# Editing a minibinder against a Bacteroidales HotDog domain protein

The target was a HotDog ACOT-type domain-containing protein from Bacteroidales, possibly just one domain of it: MALEKVINYKMIKSEDLNHHGTLFAGRCSEWFVETSFIAAGSRLNPKHIVCLKVHGLEFLHPMRLGNILGFESSIVHVGRTTLTVYTKIHEINSPNIKRLDGFITFCYVDNESKSTPHNLTLEFSTEEEKHLHERAANLMQSRD

The starting binder was a 73-residue minibinder: QGLDFSSVAAVLEADYGLSREEILEIYQAKLREQKNPAARRRIERVIDKLENGSREEAAQALLVAAFNLKYNQ

A model of the two together, with the target as the first chain:
């Protein structure tokens, strides 16, 4: 699959805010994992996908009550049994400003939780896509 | 800015009633039952990071564990 984007939207509600009036990092991180999984599950049977590692999240701009967030997710790296998703978050009224991004890796498994090949391949068409792939590949070479 | 452990733990407890200690107990039970080496290594990594990781590593592991438990993996 080429680097197709899967987009999900979340509305920030009052229960999602910390005492400073900004989105709880934990809530945002929970949405980050969920929306990234949806991108992986759009290509492979979700019953056979487990979350392997959150590689980190970079919080660039605060998000507040009344913001509507767009989560743009793409599979940017595949191993034999793994998929790494890049997700970036924008606010609907300023879509070119990245609020947060991160990488997360999933593993494809059989019914006995054994790691199994998914047979996906990726093709890149832009320098941005190649750079995301290279960043993901470097994270996958980490011992952790 | 890295992932905040306290924020992740608070959200998980509010949504699902599971503390870090309860998640550890669930994962230790999963490890006792799991025979597949790759699956055991995935479970062991979560346990190790929750017990021995930096605050950020523990937060990352907590997200992994909670998501997999919610999805019945």

The site spanned a target helix (A25 to F37), a neighboring strand (I49 to L57) and a loop (S113 to S115). Binder helix 4 lay against both the helix and the strand, helix 1 met the start of the target helix, and helix 3 reached the loop.

All structures and binding changes here were computed, and none was observed in an experiment. Each step made two edits to the baseline, meaning the best design so far.

## Step 1: Q1G and N72H

Binder Q1 only grazed target L57 to F59, and N72 had no lasting contact. Replacing both left predicted affinity about the same, so the starting design remained the baseline.

G1 made a backbone hydrogen bond with target F59. H72 rested on target K47 and V50 and hydrogen-bonded to the I49 backbone, but binder Q73 lost its contact with target V50. New contacts near the flexible termini may simply have been worth little.

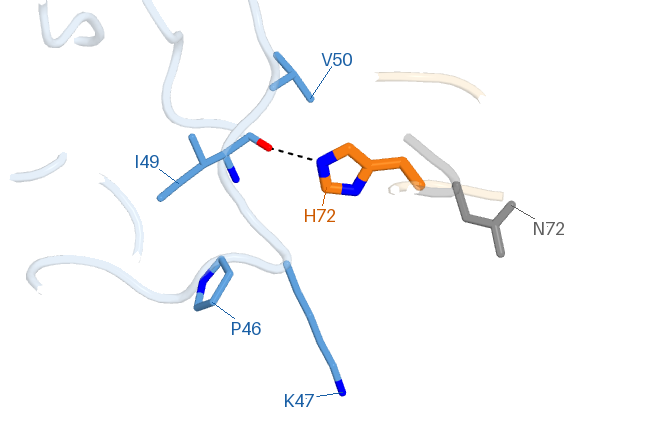
N72H near target P46, K47, I49 and V50, with the old side chain gray, the new one orange and the target blue. Only one of the repeated predictions is pictured each time, with dashes for its possible hydrogen bonds; only those that persist from model to model count as bonds in the text.

## Step 2: Y16M and Y71R

Y16 in binder helix 1 brushed target E30, while Y71 in helix 4 lay on target F37 and P46. This pair was predicted to boost binding and became the baseline.

M16 made no stable contact. R71 stayed on target F37 and added hydrogen bonds to the P46 and I49 backbones, while binder F67 picked up target C51. Arginine can lay its aliphatic stem on a ring and donate hydrogen bonds from its tip, which plausibly suited this spot, though the step did not separate the edits.

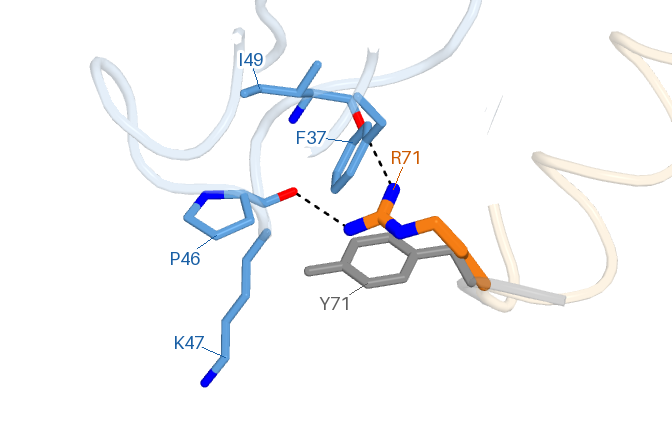
Y71R beside target F37, P46, K47 and I49.

## Step 3: R42K and K49E

In binder helix 3, R42 sat against target L52 and hydrogen-bonded to S113 and S115, while K49 hardly reached target D144. The result was a predicted loss, and the pair was dropped.

K42 contacted target L52 and C107 and kept the S115 bond, but lost those to S113. E49 formed a salt bridge with target K53. Lysine probably could not reproduce arginine's broad spread of hydrogen bonds, although K49E may also have contributed.

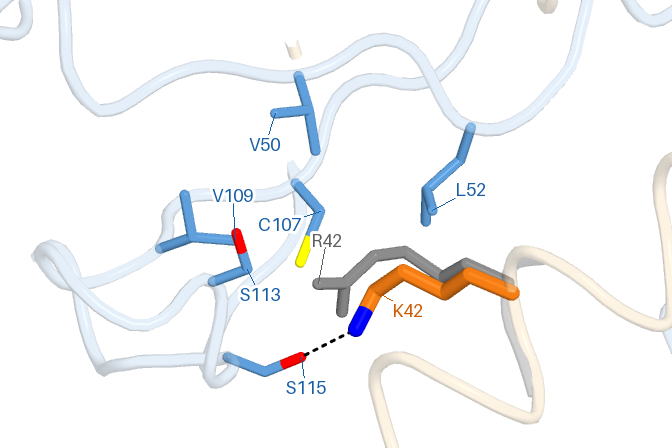
R42K among target L52, C107, S113 and S115.

## Step 4: R45E and K70N

Binder R45 leaned on target K53 despite their like charges, and K70 formed a salt bridge with target E30. Predicted affinity decreased sharply, so neither edit was kept.

Neither new residue held a contact, and the binder shifted, losing the hydrogen bond from its S7 to the target A25 backbone. Removing the E30 salt bridge was a plausible cause, and the apparently helpful charge reversal beside target K53 produced no new one.

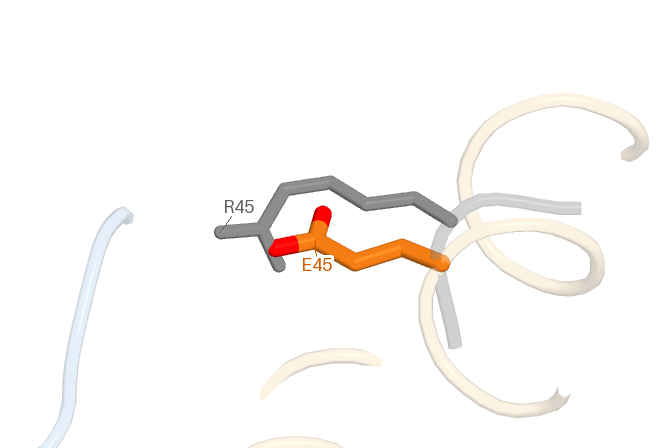
R45E with the two binders superimposed and no target residue near enough to draw.

## Step 5: L3F and F67Y

Binder L3 touched target F59, and F67 covered target V33, F37 and C51. The variant was predicted to bind more weakly and was set aside.

F3 moved onto target V54 and L57, while Y67 traded C51 for E34. Binder R71 also lost its bond to target I49. The added hydroxyl may have fitted poorly in this largely nonpolar patch, but L3F could have shared the cost.

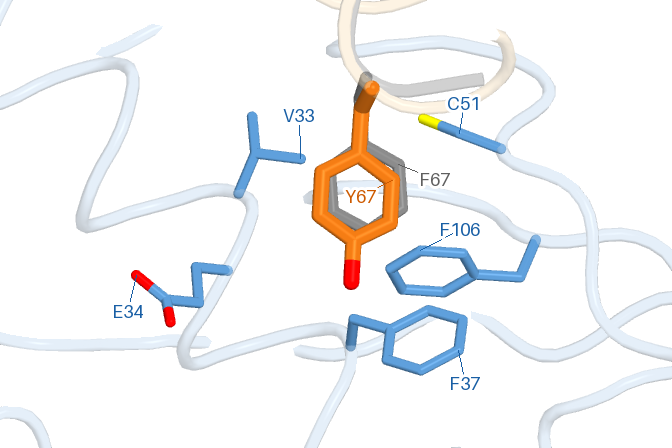
F67Y near target V33, E34, F37 and C51.

## Step 6: V8Q and L63Q

Binder V8 had only a glancing contact with target G26, whereas L63 rested on target S29 and V33. Two glutamines brought a large predicted loss and were discarded.

No reliable pose emerged, so the new contacts were unknown. A polar amide would be a poor substitute for leucine against target V33, though V8Q might also have disturbed the binder.

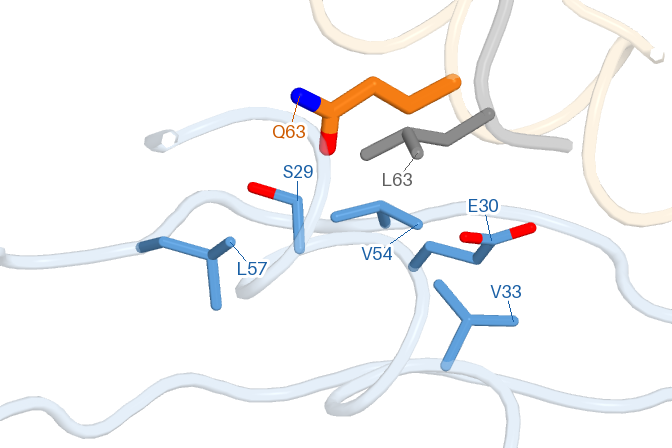
L63Q overlaid on the baseline pose, near target S29, E30, V33 and V54.

## Step 7: Q1R and N36D

Binder Q1 now had a backbone hydrogen bond with target F59, and N36, in a loop, touched target K114. Predicted affinity was essentially unchanged, and the baseline stood.

R1 kept the bond, which needs no particular side chain. D36 stayed against target K114 without forming a salt bridge, perhaps explaining why the opposite charge brought no benefit.

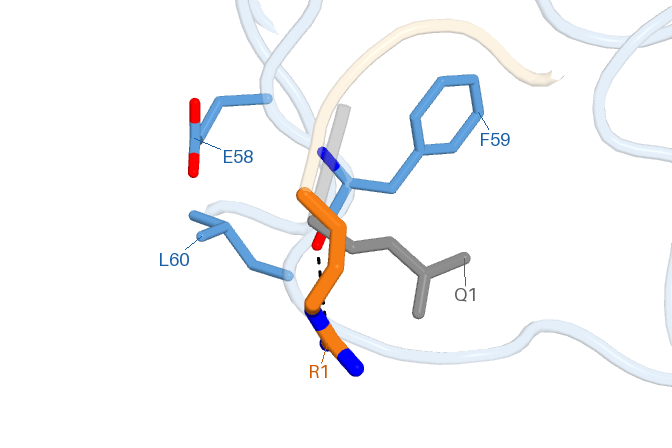
Q1R alongside target E58, F59 and L60.

## Step 8: Q1G and R71Y

Binder Q1 bonded to target F59 through its backbone, while R71 contacted target F37 and the P46 and I49 backbones. These edits were expected to reduce affinity and were not retained.

G1 preserved its bond. Y71 lay on target F37 and P46 but made neither of arginine's hydrogen bonds. Since position 1 had seemed tolerant, this reversal pointed to R71 as the likely source of the gain in step 2.

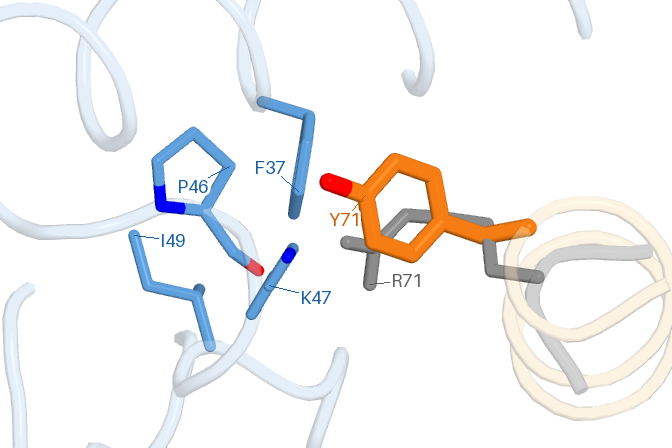
R71Y next to target F37, P46, K47 and I49.

## Step 9: R45W and R71A

Binder R45 lay against target K53, and R71 linked target F37 with the P46 and I49 backbones. Predicted affinity decreased, leaving the baseline in place.

W45 still touched target K53, now without the like charge, but A71 reached nothing. Losing arginine's packing and hydrogen bonds was the simplest explanation.

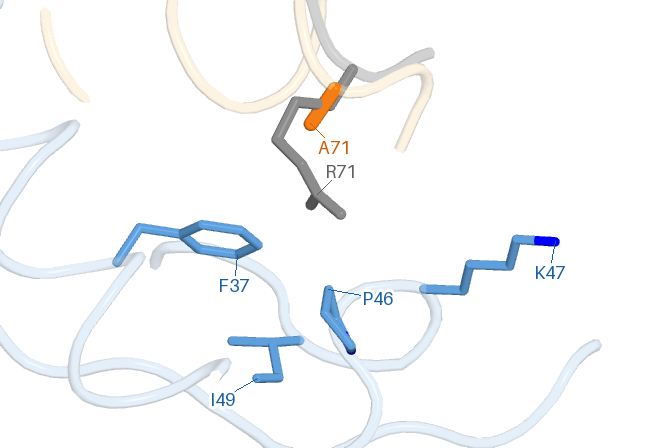
R71A with target F37, P46, K47 and I49.

## Step 10: D15N and L63F

Binder D15 formed a salt bridge with target R27 while sitting near the like-charged E30, and L63 contacted target S29 and V33. The combination was predicted to diminish binding greatly and was rejected.

N15 hydrogen-bonded to target E30 but gave up the salt bridge. F63 touched target S29 and E30 and left V33, while binder S7 lost its bond to target A25. The missing charge pair, the bulkier ring or both could have been responsible.

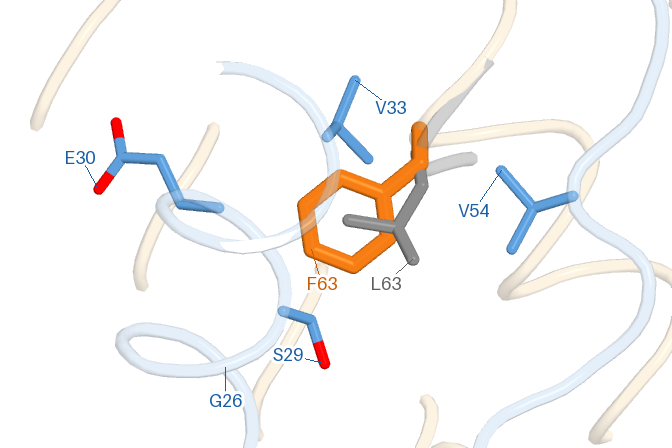
L63F against target G26, S29, E30, V33 and V54.

## Step 11: R42E and F67L

Binder R42 tied into target L52, S113 and S115, and F67 sat on target V33, F37 and C51. A large predicted loss followed, and the baseline was retained.

The variant had no dependable pose. Glutamate cannot donate arginine's hydrogen bonds, and leucine offers less surface than phenylalanine, so two anchors may have weakened at once.

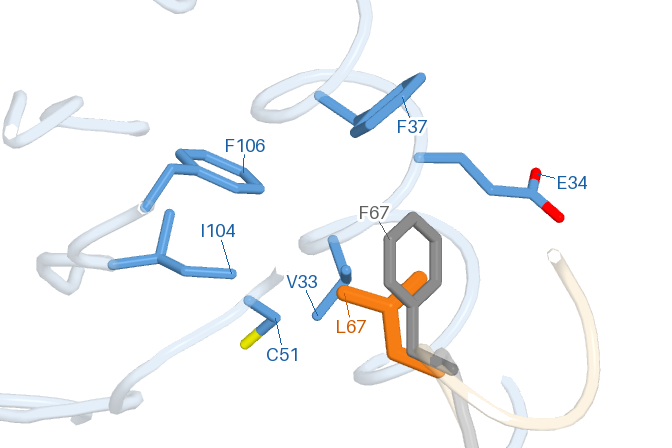
F67L near target V33, E34, F37 and C51.

## Step 12: Q60E and Q73N

Q60 in binder helix 4 touched target V54, and the terminal Q73 touched target V50. Predicted binding hardly moved, so the edits were left out.

Both contacts survived, and E60 added a hydrogen bond to the target G56 backbone. The contacts did not explain why that brought no gain.

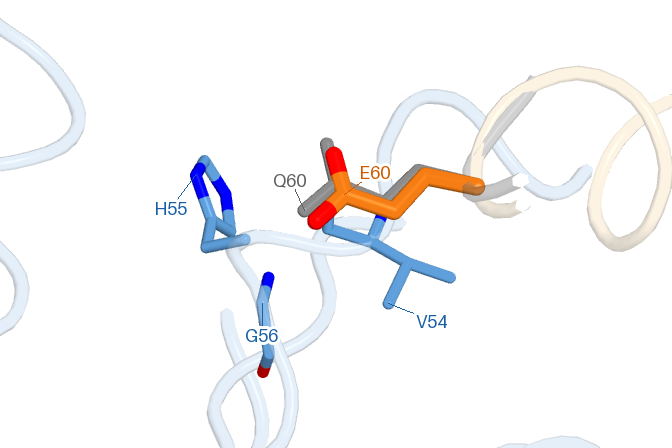
Q60E beside target V54, H55 and G56.

## Step 13: V8L and F67Y

Binder V8 skimmed target G26, while F67 lay over target V33, F37 and C51. This design was predicted to bind more weakly and went no further.

L8 made firmer contact with target G26, and Y67 again swapped C51 for E34. Two predicted losses with different partner edits made tyrosine the likelier cause, though it was never tested alone.

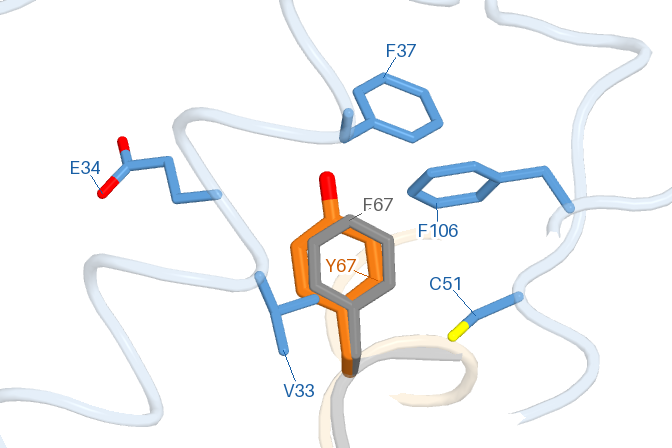
F67Y among target V33, E34, F37 and C51.

## Step 14: V11L and N36D

Binder V11 rested on target G26 and R27, and N36 on target K114. There was no clear change in predicted affinity, and the baseline stayed.

L11 extended to target E30, while D36 again simply touched K114. Position 11 apparently had room for a larger side chain, but extra nonpolar contact with a glutamate probably offered little.

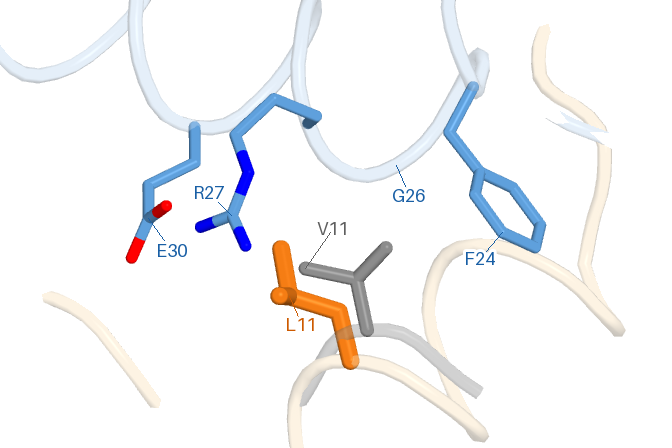
V11L near target F24, G26, R27 and E30.

## Step 15: N36Q and Q73N

Binder N36 contacted target K114, and Q73 contacted target V50. The two amide swaps left predicted affinity about level and were not adopted.

Each new residue kept the same partner, suggesting that these loop positions tolerated a small change in length.

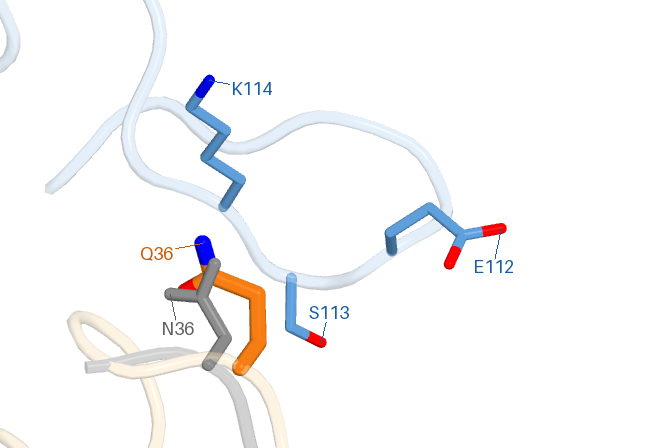
N36Q by target E112, S113 and K114.

## Step 16: N36Q and Q60S

Binder N36 touched target K114, while Q60 lay against target V54. Together the edits gave a predicted gain and formed the new baseline.

Q36 kept its contact. S60 stayed on target V54 and hydrogen-bonded to its backbone. Binder L3 and L63 also reached target V54, although the N-terminus let go of target F59. Because N36Q had brought no gain in step 15, Q60S was the likelier contributor, perhaps because a short side chain let the binder settle against the strand.

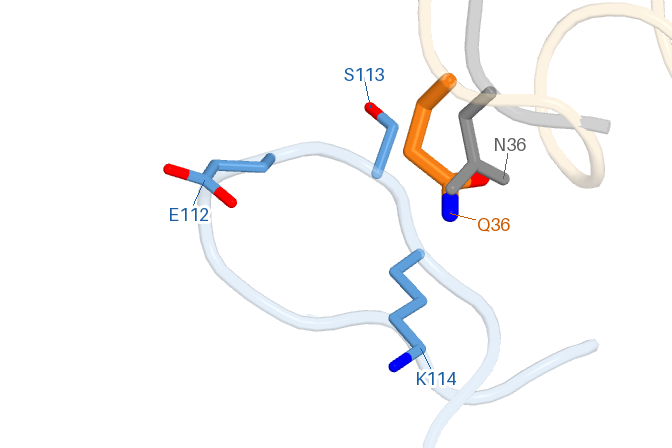
N36Q alongside target E112, S113 and K114.

## Step 17: Q36E and R42H

Binder Q36 touched target K114, and R42 engaged target L52, S113 and S115. The pair was expected to reduce affinity substantially and was not carried forward.

E36 had no persistent contact, H42 only grazed target C51, and the pose shifted. An acidic residue had been tolerated at position 36 before, so histidine's shorter reach was the more probable cause.

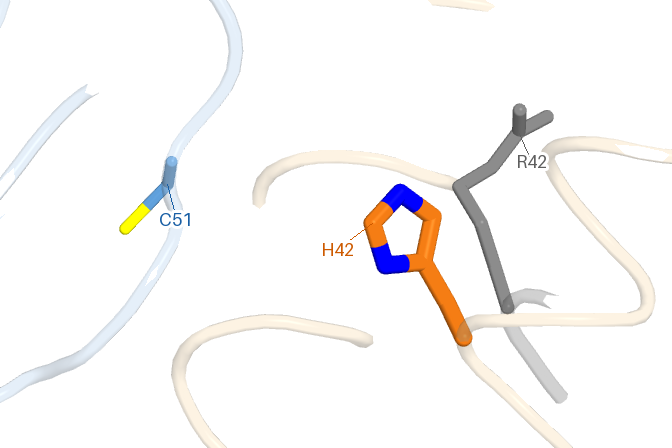
R42H with the two binders superimposed, near target C51.

## The final design

The best design came from step 16 and carried Y16M, N36Q, Q60S and Y71R: QGLDFSSVAAVLEADMGLSREEILEIYQAKLREQKQPAARRRIERVIDKLENGSREEAASALLVAAFNLKRNQ

It was predicted to bind far more tightly than the starting design, with a confidently modelled interface.

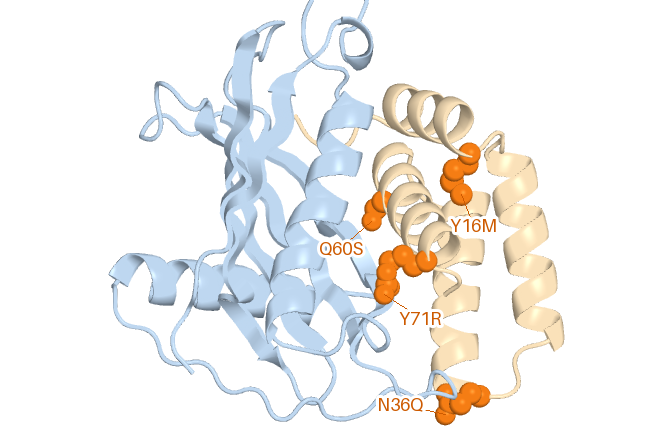
The final complex, with the target pale blue, the binder pale orange and side chains differing from the start as orange spheres.

## What this target wants from a binder

The predictions favored a nonpolar center on binder helix 4: L63 against target V33 and V54, V64 on C51 to K53, and F67 on V33 and F37. Every variant that changed L63 or F67 showed a predicted loss, so polar replacements and changes of size there are best avoided, bearing in mind that all edits came in pairs.

Around that center, the predictions favored hydrogen bonds to the target backbone. Binder R71 reached target P46 and I49, the small S60 reached V54, and R42 held the loop at S113 and S115. Variants with tyrosine or alanine at 71, or lysine, glutamate or histidine at 42, all had lower predicted affinity. Binder S7 and N68 made further backbone bonds but were never varied.

The salt bridges from binder D15 to target R27 and from binder K70 to target E30 also looked worth keeping, whereas removing a nearby like charge never gave a predicted gain. Binder positions 1, 36, 72 and 73 appeared tolerant, and extra contacts at the termini brought no predicted benefit.